Substitutions in a nanobody against a Bradyrhizobium DUF768 protein

The target was a DUF768 domain-containing protein from Bradyrhizobium, possibly a single domain of it. The site was a largely helical surface mixing aromatic, polar and charged side chains, bordered by loops.

Target sequence: MPTTTREYINFWVENSVHAAEQYGMPGASQSVDVLVDRLAEGAKTQNIPREALEKAVGDLKQYIEGKLATANRIEQDRRK

Starting nanobody, 115 residues, numbered sequentially rather than by an antibody scheme: QVQLQESGGGLVQPGGSLRLSCAASGSISSLFEMGWYRQPPGKQREWVATIFPTGRTLYADSVKGRFAISRDNAKNTVYLQMNDLKPEDTAVYYCNALSLYSRSWGQGTQVTVSS

Here is the predicted structure of the unmutated complex.
């Protein structure tokens, strides 16, 4: 249950950022720019401005890129 | 807990239209977003569209301009109007809601676009 900026970010990423190549095919809907927009728009409903998100985790695009890369690596390792 | 119930799927010819519905019930007072994902045959589940409490909508590039998500707040129901359907839109479509407590998924409704 998200109650702080960092908790919101962690919760949202866990539920929204997926491996692009799960099950052998890329997921076309996981553009980093779209993911950043979704994260930030949801944060507004929790009274968390974009500045607060960036204060918590740094550059949002870079942060989301890292999370996507991690998800892809985990999925790739599962296949081996 | 949030319960989601989808309806409106079916078989349709290319170029046709369908409207999916997703009724939310239960502990719905603090939803952050609602939306749709889909899982095409043999592929991973992919995001399709999201609607926020503010009314703002966001779409995957592959459906932008053809699909429209909307919400009836009085009924806690989200709709996905799908126009100009193509064979690549064939998938199980899942309704999704994010609340303060968890992300909830519907059971899915099959959409098949075939000549």
């Amino acid at each position: 249950m998200p109650t702080t900026t960092r908790e919101y970010i962690n919760f949202w990423v866990e539920n929204s950022v997926h491996a692009a190549e799960q099950y052998g095919m890329p997921g076309a809907s996981q553009s980093v720019d779209v993911l950043v927009d979704r994260l930030a728009e949801g944060a507004k409903t929790q009274n968390i401005p974009r500045e607060a998100l960036e204060k918590a985790v740094g550059d949002l695009k870079q942060y989301i890129e890292g999370k996507l890369a991690t998800a892809n690596r985990i999925e790739q390792d599962r296949r081996k | 807990q949030v319960q989601l119930q989808e309806s409106g799927g079916g078989l349709v010819q290319p170029g046709g239209s369908l409207r999916l519905s997703c009724a939310a019930s239960g502990s719905i007072s603090s939803l952050f977003e609602m939306g749709w994902y889909r899982q095409p045959p043999g592929k991973q589940r992919e995001w399709v569209a999201t609607i926020f409490p503010t009314g703002r909508t966001l779409y995957a590039d592959s459906v932008k301009g053809r699909f429209a998500i909307s919400r009836d707040n009085a009924k806690n129901t989200v709709y996905l109007q799908m126009n100009d359907l193509k064979p690549e839109d064939t998938a199980v479509y899942y309704c999704n809601a994010l609340s303060l407590y968890s992300r909830s998924w519907g059971q899915g409704t099959q959409v098949t676009v075939s000549s």

Every structure and outcome here was computed, and none was measured. Each step modified the best design so far and was compared with it, and only improvements were carried forward. All substitutions were in the binder.

Step 1 made F32M, E33D, F52Y and S99K. In CDR1, F32 had packed on target P2 and Q46, and E33 had formed a salt bridge with target R38. F52 in CDR2 had covered target R38, E41 and G42, while S99 in CDR3 had grazed target F11. What the set did to predicted binding was weaken it. No reliable pose emerged, though the shorter aspartate may have struggled to reach R38.

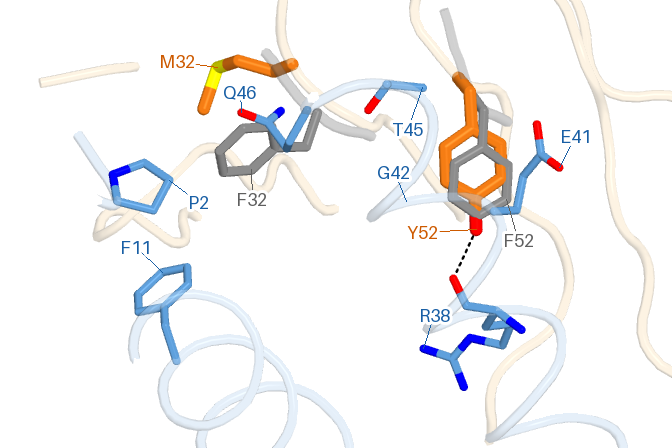
F52Y and F32M near target P2, R38, E41 and Q46, with old side chains gray, new ones orange and target residues blue. These views use one predicted model apiece and draw its polar contacts as dashes; the discussion ignores those that don't recur across predictions.

Step 2 combined F32L, E33M, R56K and S99V, revisiting three of those positions and adding CDR2's R56, which had paired with target E41 close to target K44. Our model suggested that these greatly hindered recognition. The placement was again uncertain. Methionine cannot form a salt bridge with R38, one plausible cost among four changes.

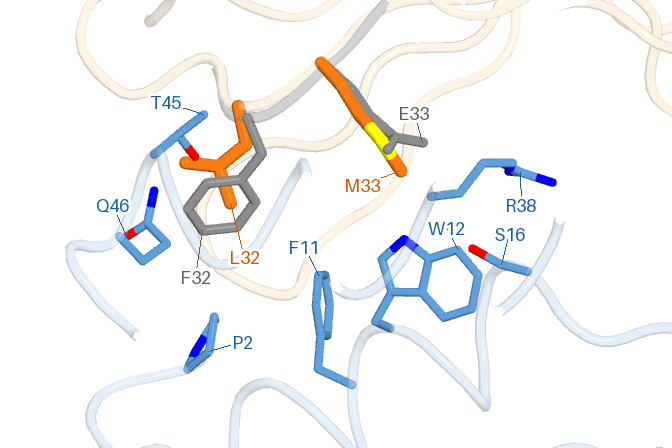
F32L and E33M laid onto the earlier design's pose, near target F11, W12, R38 and Q46.

Step 3 paired F32I with R56K, replacing the ring against target P2 and Q46 and the arginine at target E41. What they produced was much tighter predicted binding, and this became the best design so far. I32 packed on target Y8 and G42, and binder L100 gained target Q46. K56 still lay against E41, without the salt bridge but also without the like charge close to K44. A compact branched side chain may have fitted better beside glycine, and repulsion may have eased, but the two effects were not separated.

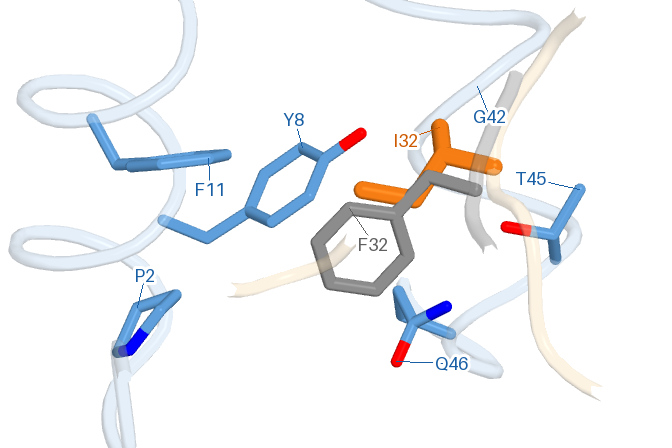
F32I among target P2, Y8, F11, G42 and Q46.

Step 4 tried I32Y, P53L, S102N and R103H. I32 had sat on target Y8 and G42, and P53 on target T45. In CDR3, S102 had skimmed target F11 and N15, and R103 had hydrogen-bonded to target N15 and S16. What this variant did to predicted binding, relative to the best design so far, was reduce it. Y32 added target W12 and Q46, L53 kept T45, and H103 held N15 but not S16. Extra contacts were evidently no guarantee of a better fit.

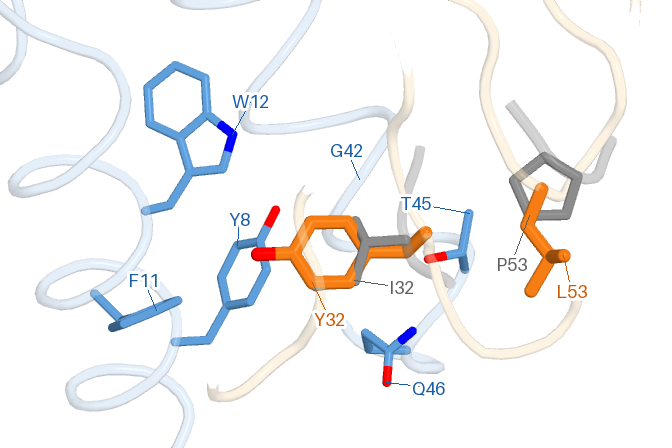
I32Y and P53L near target Y8, W12, G42, T45 and Q46.

Step 5 made I32F, L100I, Y101F and R103G. Besides I32 and R103, this altered L100, which had rested on target M1, P2 and Q46, and Y101, which had touched M1. When introduced into this binder, they sharply impaired predicted binding. The pose shifted, F32 met target Y8, F11 and Q46 but not G42, and I100 lay on target T3 and Q46. F101 and G103 made only glancing contact. Losing the hydrogen bonds at 103 probably loosened CDR3.

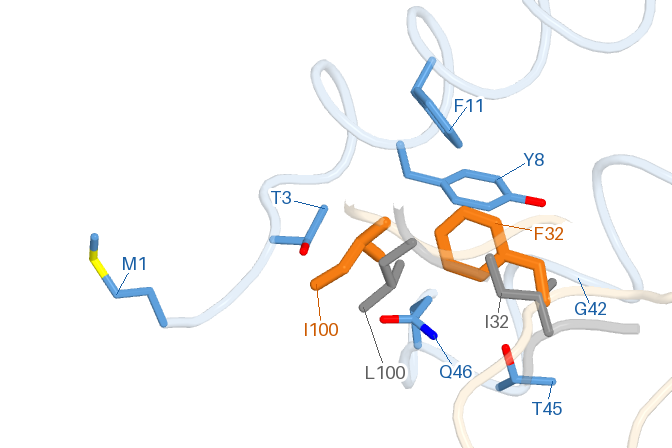
I32F and L100I near target M1, T3, Y8, F11 and Q46.

Step 6 combined I32L, F52V, L98H and S102F. I32 and F52 had flanked target G42, while CDR3's L98 had packed on target F11 and N15, which S102 only brushed. What these did to predicted binding was weaken it severely. The model found no dependable pose, so any cause was uncertain, though a polar histidine may have suited F11 less well than leucine.

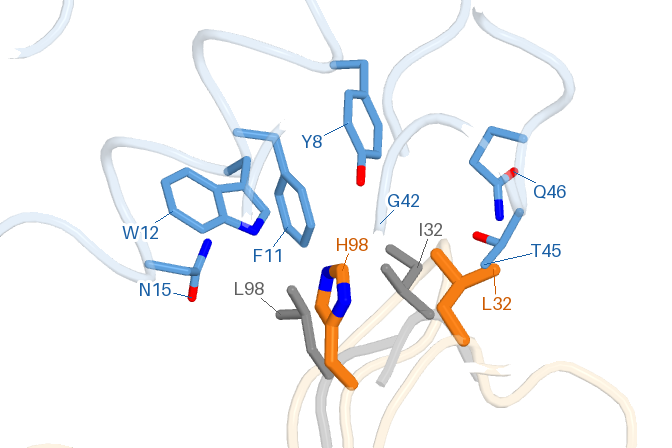
L98H and I32L laid onto the earlier design's pose, near target Y8, F11, N15 and G42.

Step 7 made L98S and S102K, changing just those two neighbours of target F11 and N15. Our model suggested that the pair strongly hindered recognition. Neither new residue held a steady contact, and binder L100 lost target M1 and P2. Serine was probably too small and polar to cover F11, although the lysine may have contributed.

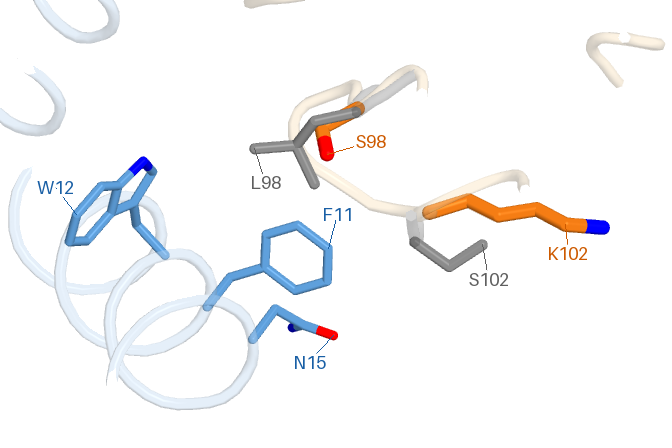
L98S and S102K beside target F11, W12 and N15.

Step 8 tried P53S, L100I, Y101F and R103E. P53 had lain on target T45, L100 and Y101 on the target's N-terminus, and R103 on target N15 and S16, near the like-charged R38. What they produced was weaker predicted binding. I100 kept only target Q46, and the other three hardly touched the target. Any relief from reversing the charge at 103 apparently failed to offset the lost packing and hydrogen bonds.

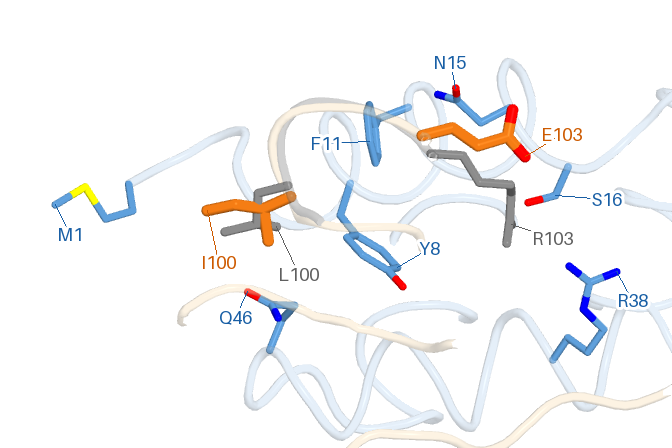
L100I and R103E near target M1, N15, S16, R38 and Q46.

Step 9 made I32T, F52L, L58S and R103Y. CDR2's L58 had packed on target D37 and R38, beside F52 on R38, E41 and G42, while I32 and R103 had held target Y8 and N15, respectively. What the variant did to predicted binding was reduce it greatly. In a shifted pose, T32 hydrogen-bonded to Y8 and Y103 packed on target F11 and N15. However, L52 kept only E41, S58 scarcely reached R38, and binder T54 and K56 lost their grip on E41. Shrinking two CDR2 side chains together probably undermined that loop's seat on the helix.

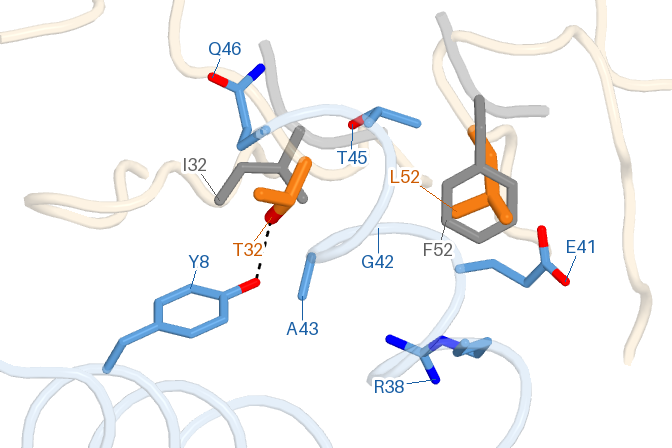
I32T and F52L near target Y8, R38, E41, G42 and Q46.

Step 10 paired S99A with L100V. S99 had grazed target F11, and L100 had spanned target M1, P2 and Q46. When introduced into this binder, they impaired predicted binding. A99 remained marginal, and V100 kept M1 and P2 but lost Q46. Valine's shorter reach may have mattered, despite new contacts from binder I32 to F11 and binder E33 to target W12.

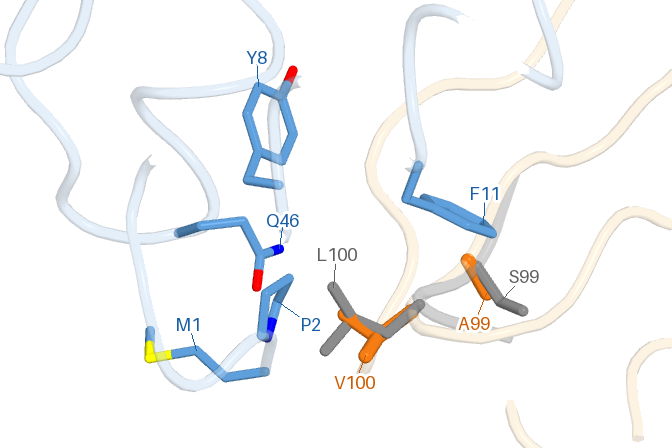
L100V and S99A near target M1, P2, F11 and Q46.

Step 11 combined T54S, L58F, S99K and R103N. T54 had hydrogen-bonded to target E41, L58 had covered target D37 and R38, S99 had skimmed target F11, and R103 had bonded to target N15 and S16. What these did to predicted binding was strengthen it, giving a new best design so far. S54 kept its bond, F58 extended onto E41, and K99 stayed peripheral. N103 bonded to N15 without placing a positive charge near R38. Elsewhere in the binder, I32 gained F11, E33 bonded to target W12, L100 traded target M1 and Q46 for T3, and Y37 lost its bond to R38. The broader ring and the neutral amide were both plausible contributors, but neither was tested alone.

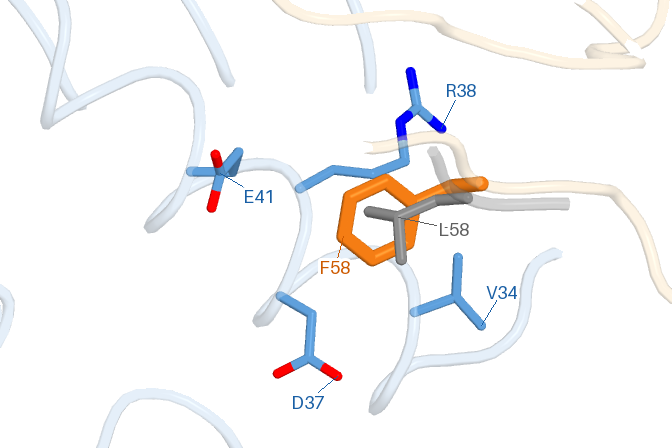
L58F beside target V34, D37, R38 and E41.

Step 12 tried F58G, L98D, Y101F and S102F. F58 had covered target D37, R38 and E41, L98 had packed on target F11 and N15, Y101 had hydrogen-bonded to target E7, and S102 had brushed F11. Our model suggested that the set greatly hindered recognition. No trustworthy pose remained. Removing a ring, a hydrophobic contact and a bonding hydroxyl together probably cost too much.

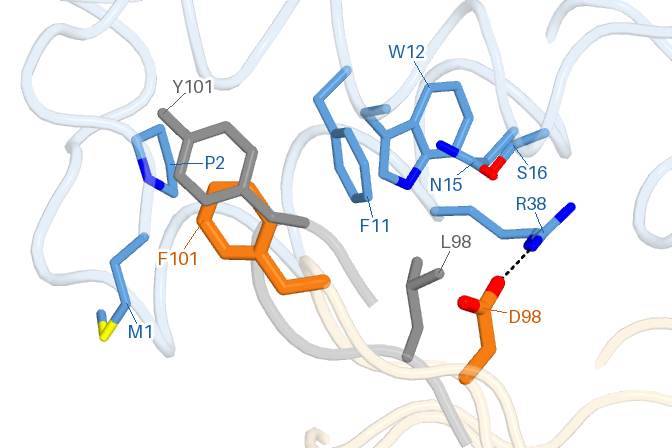
L98D and Y101F near target M1, P2, F11, W12 and N15.

Step 13 made K56R and L98E, where K56 had lain on target E41 and L98 on target F11 and N15. What they produced was weaker predicted binding. R56 regained the E41 salt bridge, along with the like charge near target K44, and E98 touched only F11. A carboxylate beside that aromatic ring may have been a poor trade for leucine.

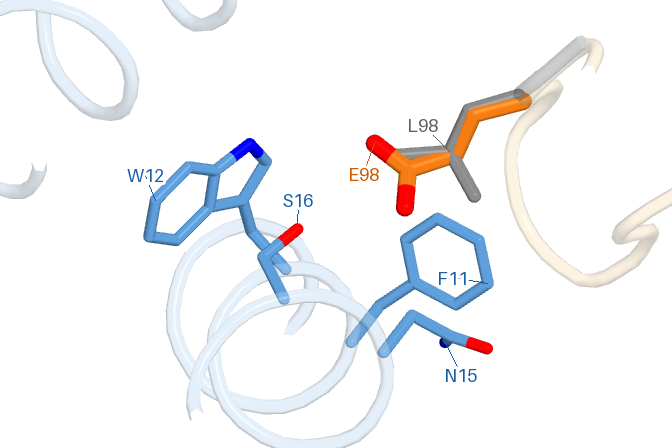
L98E beside target F11, W12, N15 and S16.

Step 14 restored two starting residues with I32F and K56R. I32 had packed on target Y8, F11 and G42, and K56 on target E41. What this variant did to predicted binding was reduce it. F32 swapped G42 for target Q46, and R56 formed its salt bridge, this time with no close approach to target K44. That supported the pairing from step 3 and hinted that fit at 32 mattered more than the salt bridge.

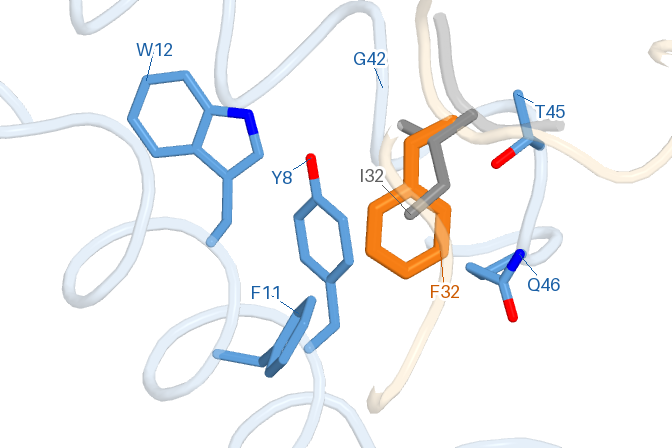
I32F among target Y8, F11, W12, G42 and Q46.

Step 15 combined I32A, T50N, L100D and N103Q. I32 and L100 had shared target F11, with L100 also on target T3. T50 had grazed target R38, and N103 had bonded to target N15. When introduced into this binder, they badly impaired predicted binding. N50 and Q103 behaved like their predecessors, but A32 and D100 made no lasting contact. Binder E33 lost its R38 salt bridge, and binder Y101 its bond to target E7. Stripping hydrophobic cover from F11 was the likeliest cause.

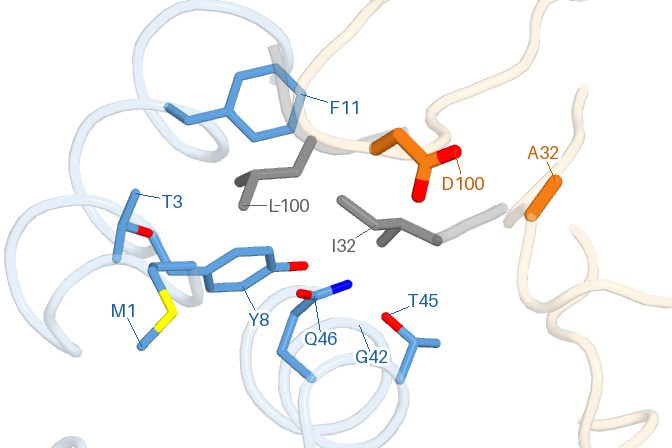
I32A and L100D near target T3, Y8, F11 and G42.

Step 16 made S54T, F58L, K99S and N103Q. S54 and F58 had both met target E41, K99 had skimmed target F11, and N103 had held target N15. What these did to predicted binding was weaken it. T54 and Q103 kept the hydrogen bonds, but L58 fell short of E41 and binder L100 lost F11. This was consistent with a benefit from the ring at 58, without isolating it.

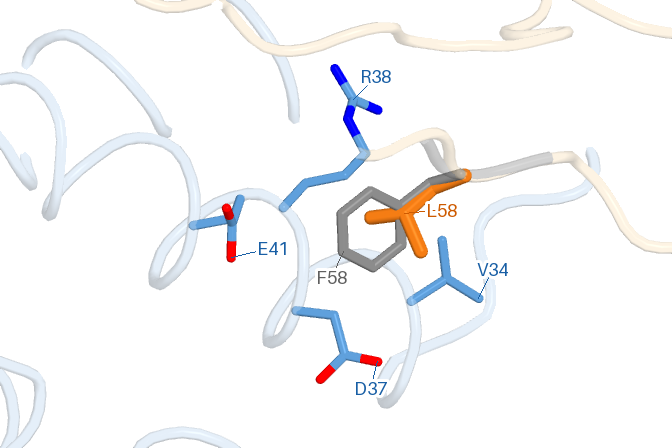
F58L beside target V34, D37, R38 and E41.

Step 17 paired F52T with Y101W. F52 had covered target R38, E41 and G42, and Y101 had bonded to target E7. Our model suggested that they left recognition essentially unchanged, and they were not kept. T52 touched only E41, binder S54 lost its hydrogen bond, and W101 packed on E7 and target F11. The larger indole may have offset the losses in CDR2, or neither change mattered much.

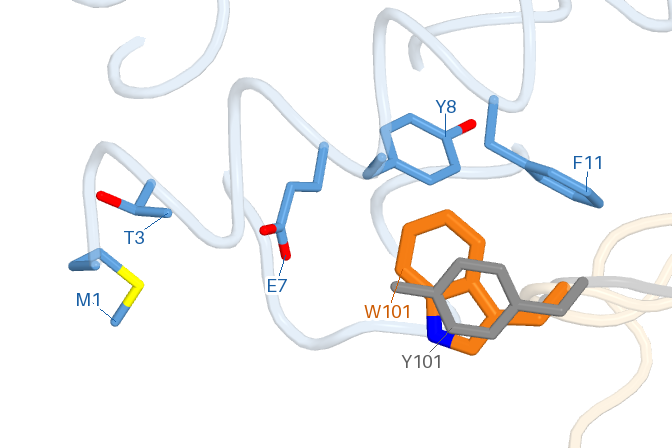
Y101W near target M1, T3, E7, Y8 and F11.

Step 18 tried I32S and L98W. I32 had packed on target Y8, F11 and G42, and L98 on F11 and target N15. What they produced was weaker predicted binding. S32 instead hydrogen-bonded to target T45 and Q46, while W98 spread across Y8, F11, W12 and N15 of the target, and binder N103 lost its packing on N15. Tryptophan may have crowded CDR3, or failed to make up for the missing isoleucine.

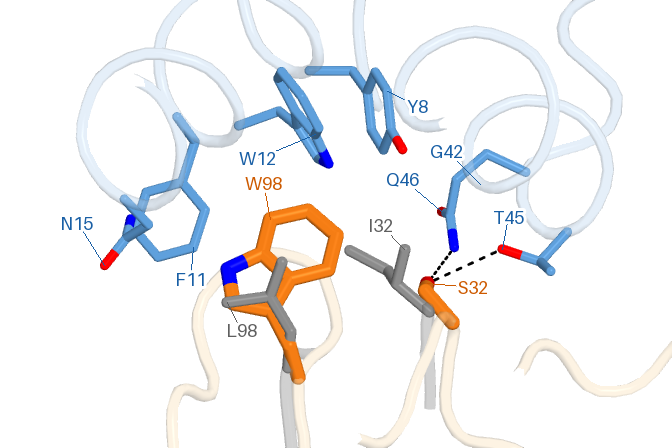
I32S and L98W near target Y8, F11, W12, N15, T45 and Q46.

The best design overall came from step 11 and carried F32I, T54S, R56K, L58F, S99K and R103N. It was predicted to bind far better than the starting nanobody, with a confidently modelled interface.

Final sequence: QVQLQESGGGLVQPGGSLRLSCAASGSISSLIEMGWYRQPPGKQREWVATIFPSGKTFYADSVKGRFAISRDNAKNTVYLQMNDLKPEDTAVYYCNALKLYSNSWGQGTQVTVSS

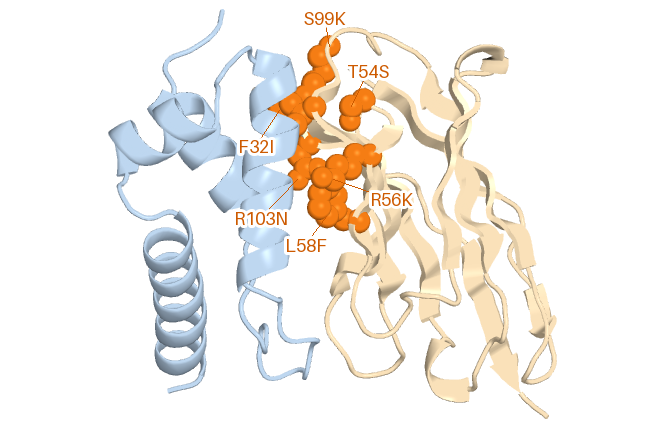
The final complex, with the target pale blue, the binder pale orange and side chains that differ from the start as orange spheres.

The predictions favored hydrophobic cover for target Y8, F11 and G42, supplied by isoleucine at binder position 32 and leucines at 98 and 100. Along the target's D37 to G42 stretch, they favored glutamate at 33 to pair with R38, phenylalanine at 58, and a small hydroxyl at 54 and lysine at 56 against E41. Binder framework W47 packed on target V34 and R38, and a neutral amide at 103 suited target N15. Positions 52 and 101 looked more flexible, since threonine and tryptophan were tolerated there together.

The predictions disfavored variants with aromatic or very small residues at 32, polar or charged replacements at 98 or 100, a smaller side chain at 58, or a changed residue at 33. Because substitutions always came in groups, these preferences were inferred from combinations, and an added contact or salt bridge did not by itself signal better predicted binding.